# Editing a minibinder against a four-helix bundle

The starting design was a 93-residue minibinder, modelled against a four-helix bundle protein from Planctomycetota. All structures were predicted, and effects on binding were inferred from scoring their interfaces, without measurement.

Target sequence: MGRIKGDLRERSFQFAVAIVKLVDGFPHGTKGWTIGKQVLRSGTAVGANIFEADHSMTDADFAHECSIARKEASETQYWLQLCCETGLASSDCTSTLIDEASELTRILGAIVRTTQEYIARKNE

Starting design: IELNYKEGIYAIVIALFLNNHPDATKEEALEFMKDLYDFEDDKDLKKAEKIMDKLADSAENSDEVVIKFTSDDDGSSSKELKIPKSLLKNFKN

Computed backbone of the complex, before any changes:
């Protein structure tokens, strides 16, 4: 088992799948593909960086990868809101994903803060 | 074929691209991945290419390519993704 505890790996993978399914439903065209690519990149990067954090060699690398994952989750909230406001997806389809992205952002933020505090105490 | 969760994420993104660009070549799919993720390091691009090669090889032997996702060699959970052979028709260019 790696450094990630609980169900974060599975949650982030399921989140990536849900983002892909959302984007697959976007209409073809400049708006759908331009915004779709952005939410696709950021949404799938969350799980990819959690995987890297899970296999990290040091506490510093762990905090770094979790920090990247948190940034991607936060960015995904923005793109999902934009999908809703531009009509690419209904508010019903996006509200659950926005809530999950927000929760992942908070979880990863807490992990980063805790890890950085531990590193700081170790060096004192 | 078996993939870890990160490789599985790349595989589902590749499948999405192919669903929307059914005539795409492997090289076009690679360029999409490179542009999407802005890969500055060859490591992840090479990983995406390996996944595409595995998909193409598997498609020679079945009507569907079945991808199993496993966590971190521990095998604690697995998921399946199926890609129709027809979506991989141009990967052997």
């Amino acid at each position: 088992m790696g450094r990630i505890k609980g169900d974060l790996r599975e949650r982030s993978f399921q989140f990536a799948v849900a983002i892909v399914k959302l984007v697959d439903g976007f209409p073809h065209g400049t708006k759908g593909w331009t915004i779709g690519k952005q939410v696709l990149r950021s949404g799938t990067a969350v799980g990819a960086n959690i995987f890297e954090a899970d296999h990290s060699m040091t506490d510093a690398d762990f905090a770094h990868e979790c920090s990247i994952a948190r940034k991607e989750a936060s960015e995904t909230q923005y793109w999902l809101q934009l999908c809703c406001e531009t009509g690419l997806a209904s508010s019903d389809c996006t509200s659950t994903l926005i809530d999950e992205a927000s929760e992942l952002t908070r979880i990863l933020g807490a992990i980063v803060r805790t890890t950085q505090e531990y590193i700081a105490r170790k060096n004192e | 074929i078996e993939l870890n969760y990160k490789e599985g994420i790349y595989a589902i993104v590749i499948a999405l691209f192919l669903n929307n660009h059914p005539d795409a070549t492997k090289e076009e799919a690679l360029e999409f991945m490179k542009d999407l993720y802005d890969f500055e390091d060859d490591k992840d691009l090479k990983k995406a290419e390996k996944i595409m090669d595995k998909l193409a090889d598997s498609a020679e032997n079945s009507d569907e390519v079945v991808i199993k996702f496993t966590s971190d060699d521990d095998g604690s959970s697995s998921k399946e993704l199926k890609i129709p052979k027809s979506l991989l028709k141009n990967f052997k260019n």

The binder's first helix lay along the target's helices. Its Tyr5 and Ile9 packed on target Phe13, while its Ile12, Val13 and Leu16 covered a largely nonpolar stretch including target Val17, Val20 and Leu40. From the second helix, Phe32 met target Trp33, Leu36 lay against target Lys37, Leu40 and Arg41, and Tyr37 hydrogen-bonded to target Thr44. Salt bridges joined binder Lys6 to target Glu52 and binder Lys79 to target Glu10.

This design served as the current lead until a variant outscored it. Every edit below refers to the binder.

## Round 1

The variant p.Lys6Glu + p.Val13Ile + p.Lys79Arg was far inferior to the current lead by the score. No reliable pose emerged. Glutamate at position 6 would face target Glu52, plausibly turning attraction into repulsion, although the other two edits could also have contributed.

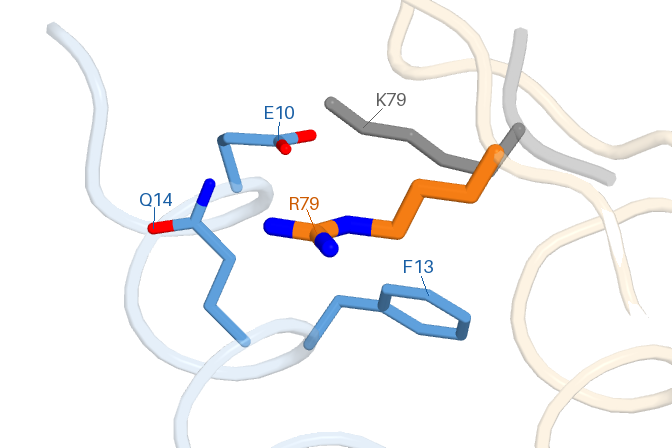
The p.Lys79Arg edit is overlaid on the earlier pose beside target Glu10, Phe13 and Gln14, with the old side chain gray, the new one orange and target residues blue. Each close-up shows one of several predicted models, with close polar atoms joined by dashes; the description keeps to bonds found in a majority of the models.

## Round 2

With p.Leu16Arg + p.Leu36Asp + p.Lys79Tyr, the binder underperformed badly in silico and could not be placed with confidence. Both leucines had packed on target Leu40. Charged groups are costly to bury, so these replacements probably suited that patch poorly.

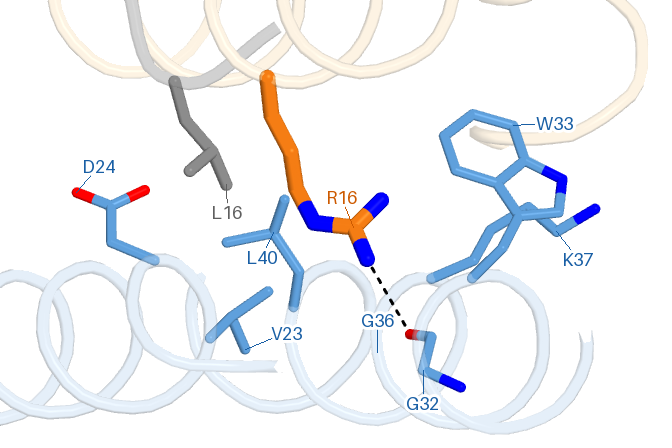
The p.Leu16Arg edit is shown with target Val23, Asp24, Trp33 and Leu40.

## Round 3

The pair p.Asn4Leu + p.Asp72Pro was computed to be strongly unfavorable, and the pose became uncertain. Binder Asn4 had touched target Phe51, and binder Asp72 had hydrogen-bonded to target His55, though it sat near the like-charged Asp54. Proline would forfeit that bond and might distort the loop.

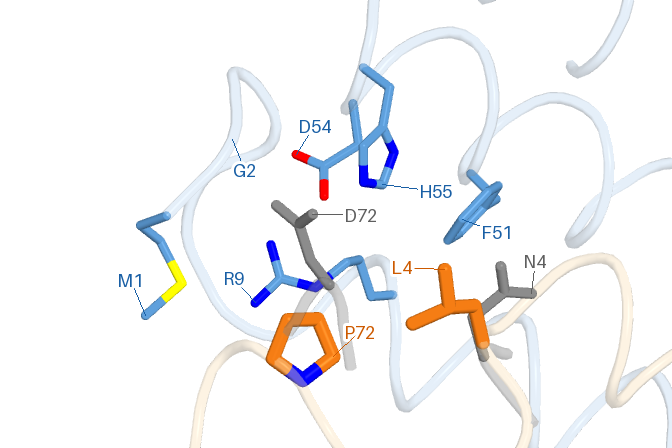
The p.Asp72Pro and p.Asn4Leu edits are overlaid on the earlier pose near target Phe51, Asp54 and His55.

## Round 4

The model made p.Lys6Phe + p.Leu16Phe + p.Phe32Val much less likely to bind, and offered no dependable pose. All three new side chains were nonpolar, yet they removed the charge facing target Glu52, added bulk near target Val20 and shrank the partner of target Trp33. Shape and charge presumably mattered alongside hydrophobicity.

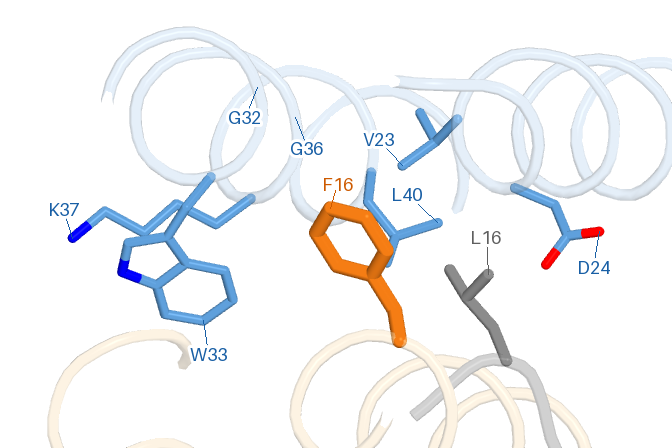
The p.Leu16Phe edit appears among target Val23, Asp24, Trp33 and Leu40.

## Round 5

After p.Tyr5Phe + p.Lys79Gln, the score was essentially unchanged, and the current lead stayed. Binder Phe5 kept target Phe13 but exchanged Phe51 for Arg9 and Glu10. Binder Gln79 gave up the salt bridge to target Glu10 and hydrogen-bonded to target Gln14. Neither the tyrosine hydroxyl nor the lysine charge appeared indispensable.

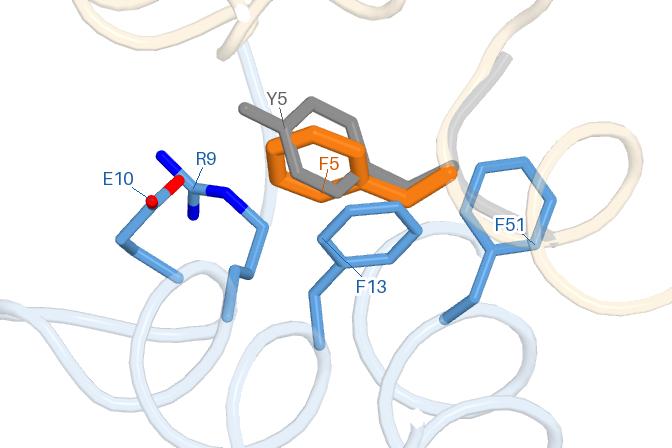
The p.Tyr5Phe edit is drawn with target Arg9, Glu10, Phe13 and Phe51.

## Round 6

The variant p.Tyr5Met + p.Ile12Leu + p.Asn20Lys outperformed the current lead in silico and replaced it. Flexible binder Met5 retained target Phe13 and Phe51 while reaching Ser12 and Gly47. Binder Leu12 kept the contacts with target Val17 and Val20.

Binder Asn20 had only grazed the target, whereas the longer Lys20 hydrogen-bonded to the backbone of target Asp24 and Phe26 and lay against His28 and Trp33. The added reach at positions 5 and 20 could explain the gain, though neither edit was tested alone.

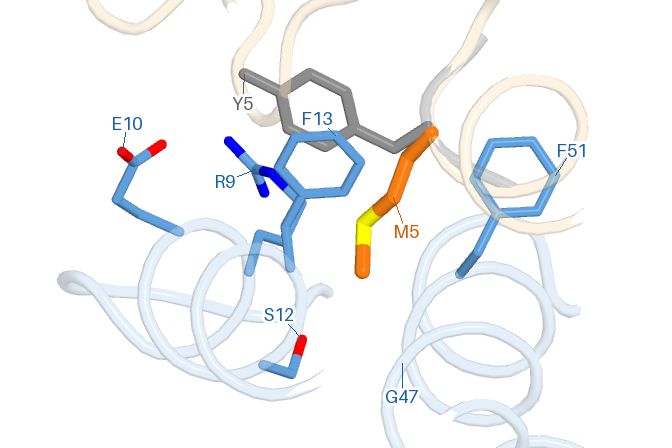
The p.Tyr5Met edit is shown beside target Ser12, Phe13, Gly47 and Phe51.

## Round 7

By the score, p.Met5Tyr + p.Phe69Asp + p.Ser77His was about level with the current lead, which was retained. Binder Tyr5 lost target Ser12 and Gly47. Binder Asp69 traded packing on target Phe13 for a salt bridge with Arg9, while binder Ile67 and Leu81 came against Phe13. Position 77 made no lasting contact either way. Gains and losses may have cancelled.

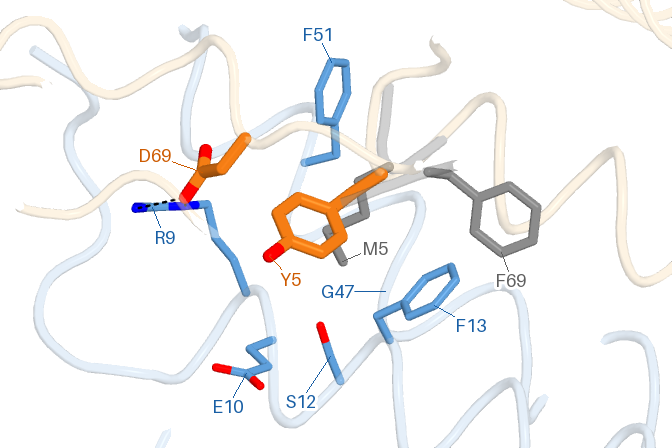
The p.Met5Tyr and p.Phe69Asp edits appear with target Arg9, Ser12, Phe13 and Phe51.

## Round 8

The combination p.Ile9Val + p.Val13Ala + p.Phe32Leu proved greatly inferior by the score, and no trustworthy pose remained. Binder Ile9 had rested on target Phe13, Ala16, Thr44 and Gly47, binder Val13 on target Leu40 and Thr44, and binder Phe32 on target Trp33 and Lys37. Shrinking all three probably left gaps in the packing.

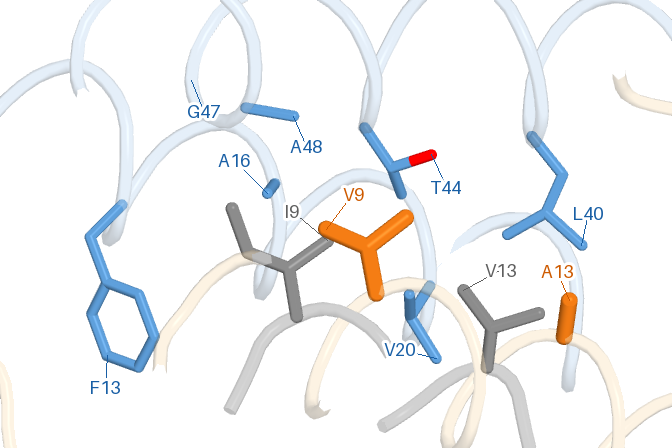
The p.Ile9Val and p.Val13Ala edits are shown against target Phe13, Ala16, Leu40 and Thr44.

## Round 9

The edits p.Leu36Phe + p.Ile51Val + p.Lys79His were together computed to be very unfavorable. Binder Phe36 kept leucine's partners, His79 hydrogen-bonded to target Glu10 and Gln14, and position 51 stayed clear of the target. However, binder Ile9 lost target Ala16 and binder Val13 lost target Leu40. The larger ring may have displaced the first helix, but the contacts did not settle the cause.

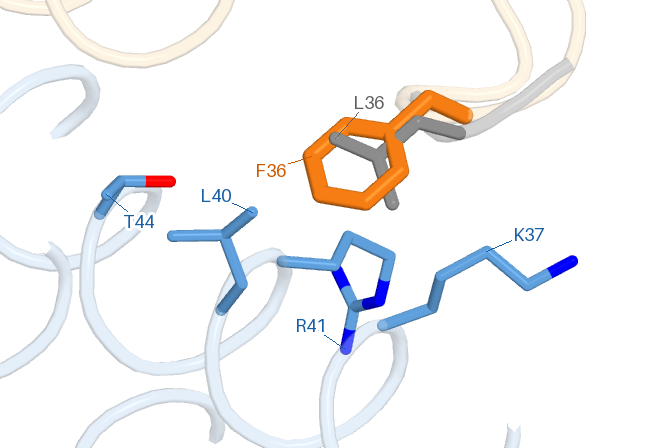
The p.Leu36Phe edit is drawn with target Lys37, Leu40, Arg41 and Thr44.

## Round 10

Carrying p.Leu18Ala + p.Asn19Lys + p.Ser71Val, the binder was more likely to bind, by the model, and became the current lead. Position 18 had no persistent target contact. Binder Lys19 turned a glancing approach to target Asp24 into a salt bridge. Binder Val71 gave up serine's hydrogen bond to target Glu10, but packed on Arg9, Glu10 and Phe13 and bonded to Arg9 through a backbone hydrogen bond. Charge pairing and added nonpolar cover plausibly outweighed binder Leu12 losing target Val20.

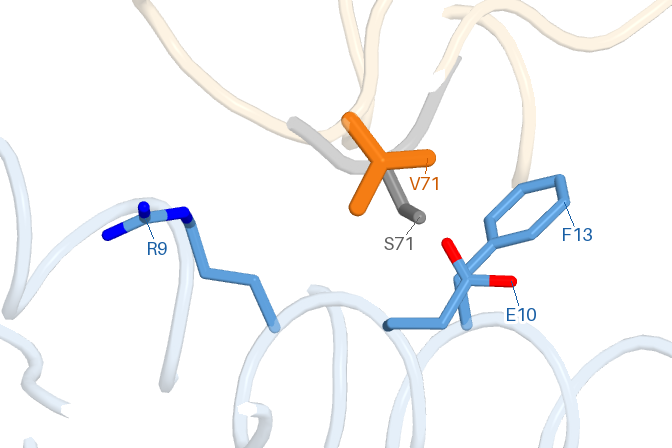
The p.Ser71Val edit is shown beside target Arg9, Glu10 and Phe13.

## Round 11

The pair p.Leu16Asn + p.Leu36Trp underperformed by a wide margin in silico, leaving the pose unresolved. Polar asparagine would cover target Val20 and Val23 poorly, and tryptophan might crowd target Lys37, Leu40 and Arg41. Either could have been responsible.

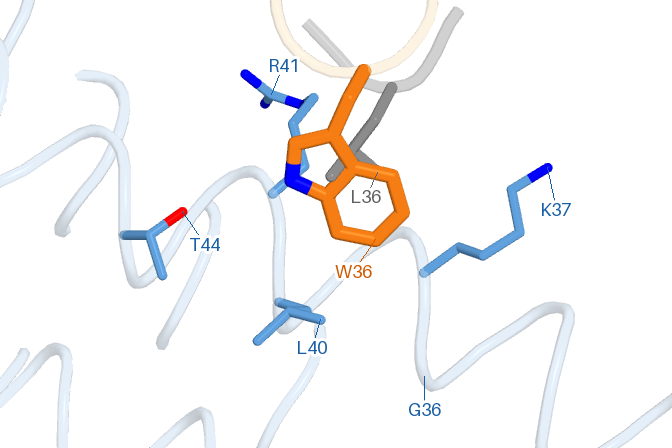
The p.Leu36Trp edit appears among target Lys37, Leu40, Arg41 and Thr44.

## Round 12

By the model, p.Ile9Glu + p.Val13Ala + p.Asp73Asn was far less likely to bind. Its placement was unreliable. Any relief from neutralizing binder Asp73 near target Asp54 was probably overwhelmed by putting a charge against target Phe13 and Ala16 and withdrawing bulk from Leu40 and Thr44.

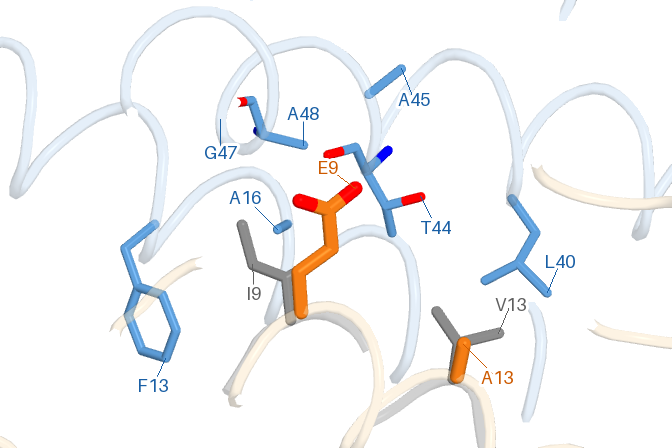
The p.Ile9Glu and p.Val13Ala edits are overlaid on the earlier pose near target Phe13, Ala16, Leu40 and Thr44.

## Round 13

The variant p.Lys6Arg + p.Leu16Asp + p.Leu36Thr was markedly inferior by the score. Binder Arg6 preserved the salt bridge to target Glu52, which pointed suspicion at the other edits. Binder Asp16 lost target Val23 and Leu40 and brought negative charge near target Asp24, while binder Thr36 also lost Leu40. A new salt bridge from binder Asp35 to target Lys37 evidently could not compensate.

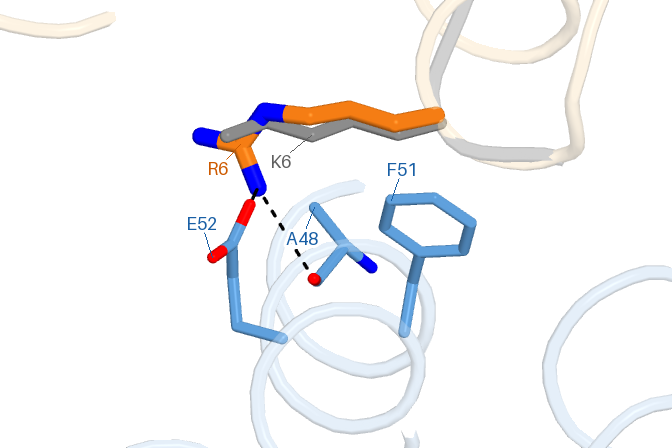
The p.Lys6Arg edit is drawn with target Ala48, Phe51 and Glu52.

## Round 14

Together, p.Leu12Ile + p.Phe32Lys + p.Tyr37Trp were computed to be highly unfavorable. Binder Ile12 merely swapped target Val17 for Val20. Binder Lys32 left target Trp33 and Lys37, possibly repelled by the latter, and binder Trp37 lacked tyrosine's packing on target Arg41 and hydrogen bond to Thr44. The second helix's losses seemed the likelier cause.

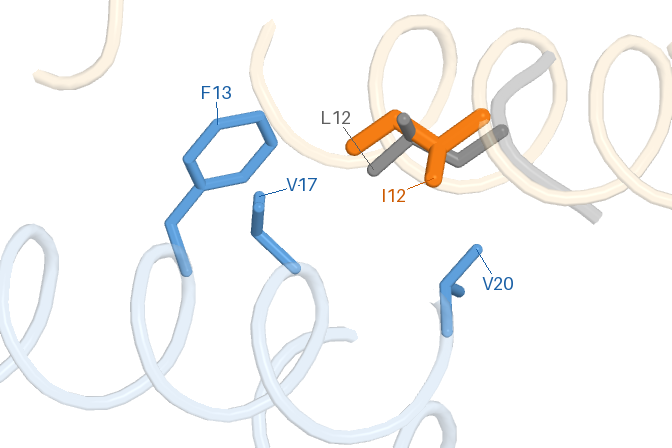
The p.Leu12Ile edit is shown with target Phe13, Val17 and Val20.

## Round 15

With p.Asn4Glu + p.Leu36Glu, the design heavily underperformed the current lead in silico. Binder Glu4 still touched target Phe51, but binder Glu36 kept only target Lys37 and formed no salt bridge. Despite the positive charges nearby, this site appeared to need nonpolar packing on target Leu40 and the stem of Arg41.

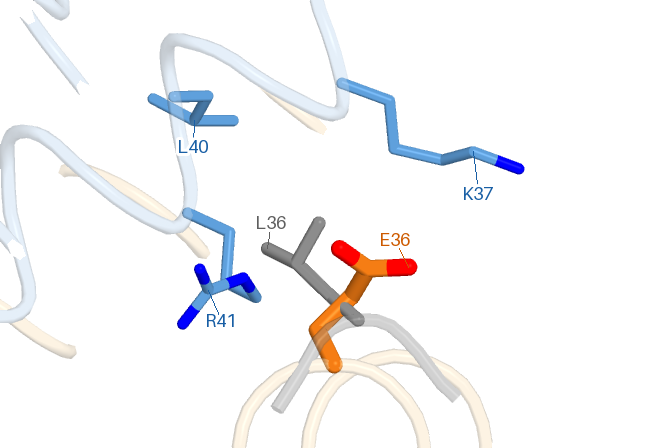
The p.Leu36Glu edit appears beside target Lys37, Leu40 and Arg41.

## Round 16

The pair p.Phe69Ile + p.Lys79His was far superior by the score and became the current lead. Both positions lay on binder strands. Ile69 maintained the contact with target Phe13, while His79 replaced the salt bridge to target Glu10 with a hydrogen bond and also packed on Phe13. Binder Met5 regained target Ser12.

The new side chains may have fitted better around the Phe13 ring, although these modest contact changes hardly explained so large a gain. Histidine had also appeared in the unfavorable round 9 variant, so it could not be credited alone.

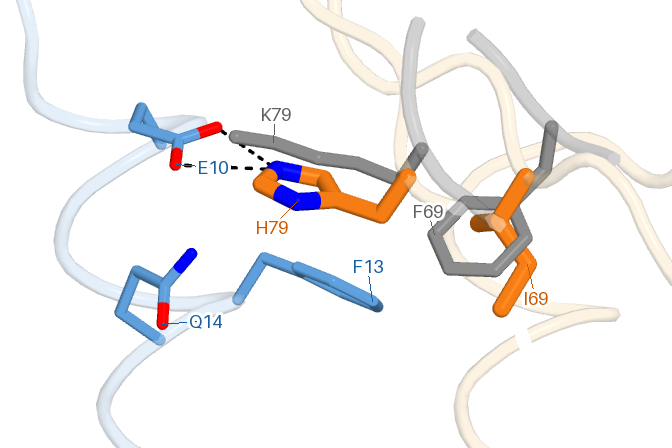
The p.Lys79His and p.Phe69Ile edits are drawn with target Glu10, Phe13 and Gln14.

## Round 17

The model rated p.Leu12Ala + p.Lys20Asn + p.Tyr37Ser much less likely to bind. Binder Ala12 lost target Phe13, and binder Ser37 lost target Arg41 and Thr44. Binder Asn20 hydrogen-bonded to target His28 but relinquished the backbone of Val23, Asp24 and Phe26. Each shorter side chain probably lacked the necessary reach.

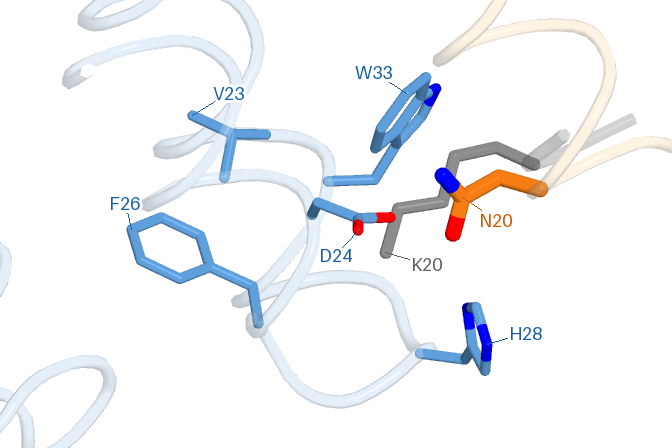
The p.Lys20Asn edit is shown near target Val23, Asp24, Phe26, His28 and Trp33.

## Round 18

The edits p.Ile9Trp + p.Lys19Ala were computed to be sharply unfavorable. Binder Ala19 lost the salt bridge to target Asp24. Binder Trp9 exchanged target Thr44 for Ala48, while binder Met5, Lys6 and Leu12 each lost some packing, suggesting that the large ring had pushed the helix out of position.

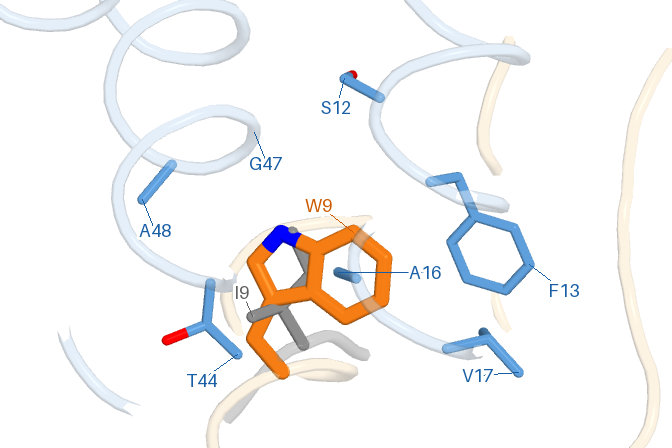
The p.Ile9Trp edit appears among target Phe13, Ala16, Thr44, Gly47 and Ala48.

## The final design

The best design came from round 16 and also carried the edits of rounds 6 and 10. It was far superior to the start by the score, with a confidently predicted interface.

Final sequence: IELNMKEGIYALVIALFAKKHPDATKEEALEFMKDLYDFEDDKDLKKAEKIMDKLADSAENSDEVVIKITVDDDGSSSHELKIPKSLLKNFKN

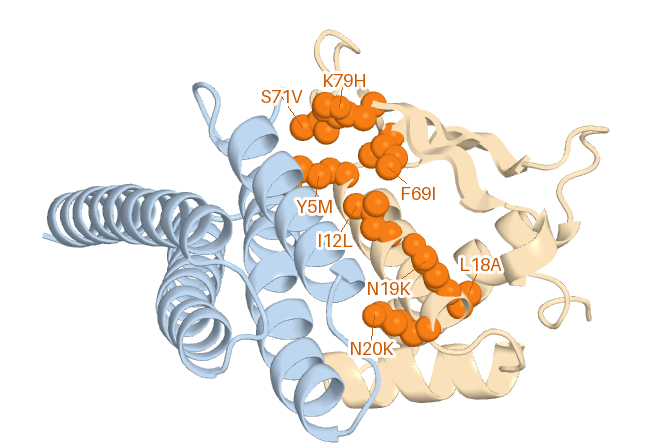
The final complex is shown with the target pale blue, the binder pale orange and the side chains that differ from the start as orange spheres.

## What the target wants

Because edits came in groups, preferences at individual positions remained inferences. The predictions favored a nonpolar core of moderate size: binder Ile9, Val13, Leu16 and Leu36, covering target Phe13, Ala16, Val20, Leu40 and Thr44. Every variant that altered this core scored much worse, whether it added charge, added bulk or trimmed a side chain. Beside the core, they favored keeping binder Phe32 against target Trp33 and binder Tyr37 bonded to target Thr44.

There was more freedom around target Phe13, which the best-scoring design enclosed with Met5, Leu12, Ile69, Val71 and His79, the last also bonding to target Glu10. At the rim, the predictions favored long, positive side chains: binder Lys6 for target Glu52, Lys19 for target Asp24, and Lys20 for the nearby target backbone. They argued against placing acids opposite target Glu52 or Asp24, and against sacrificing the packing on target Leu40 for a possible charge pair.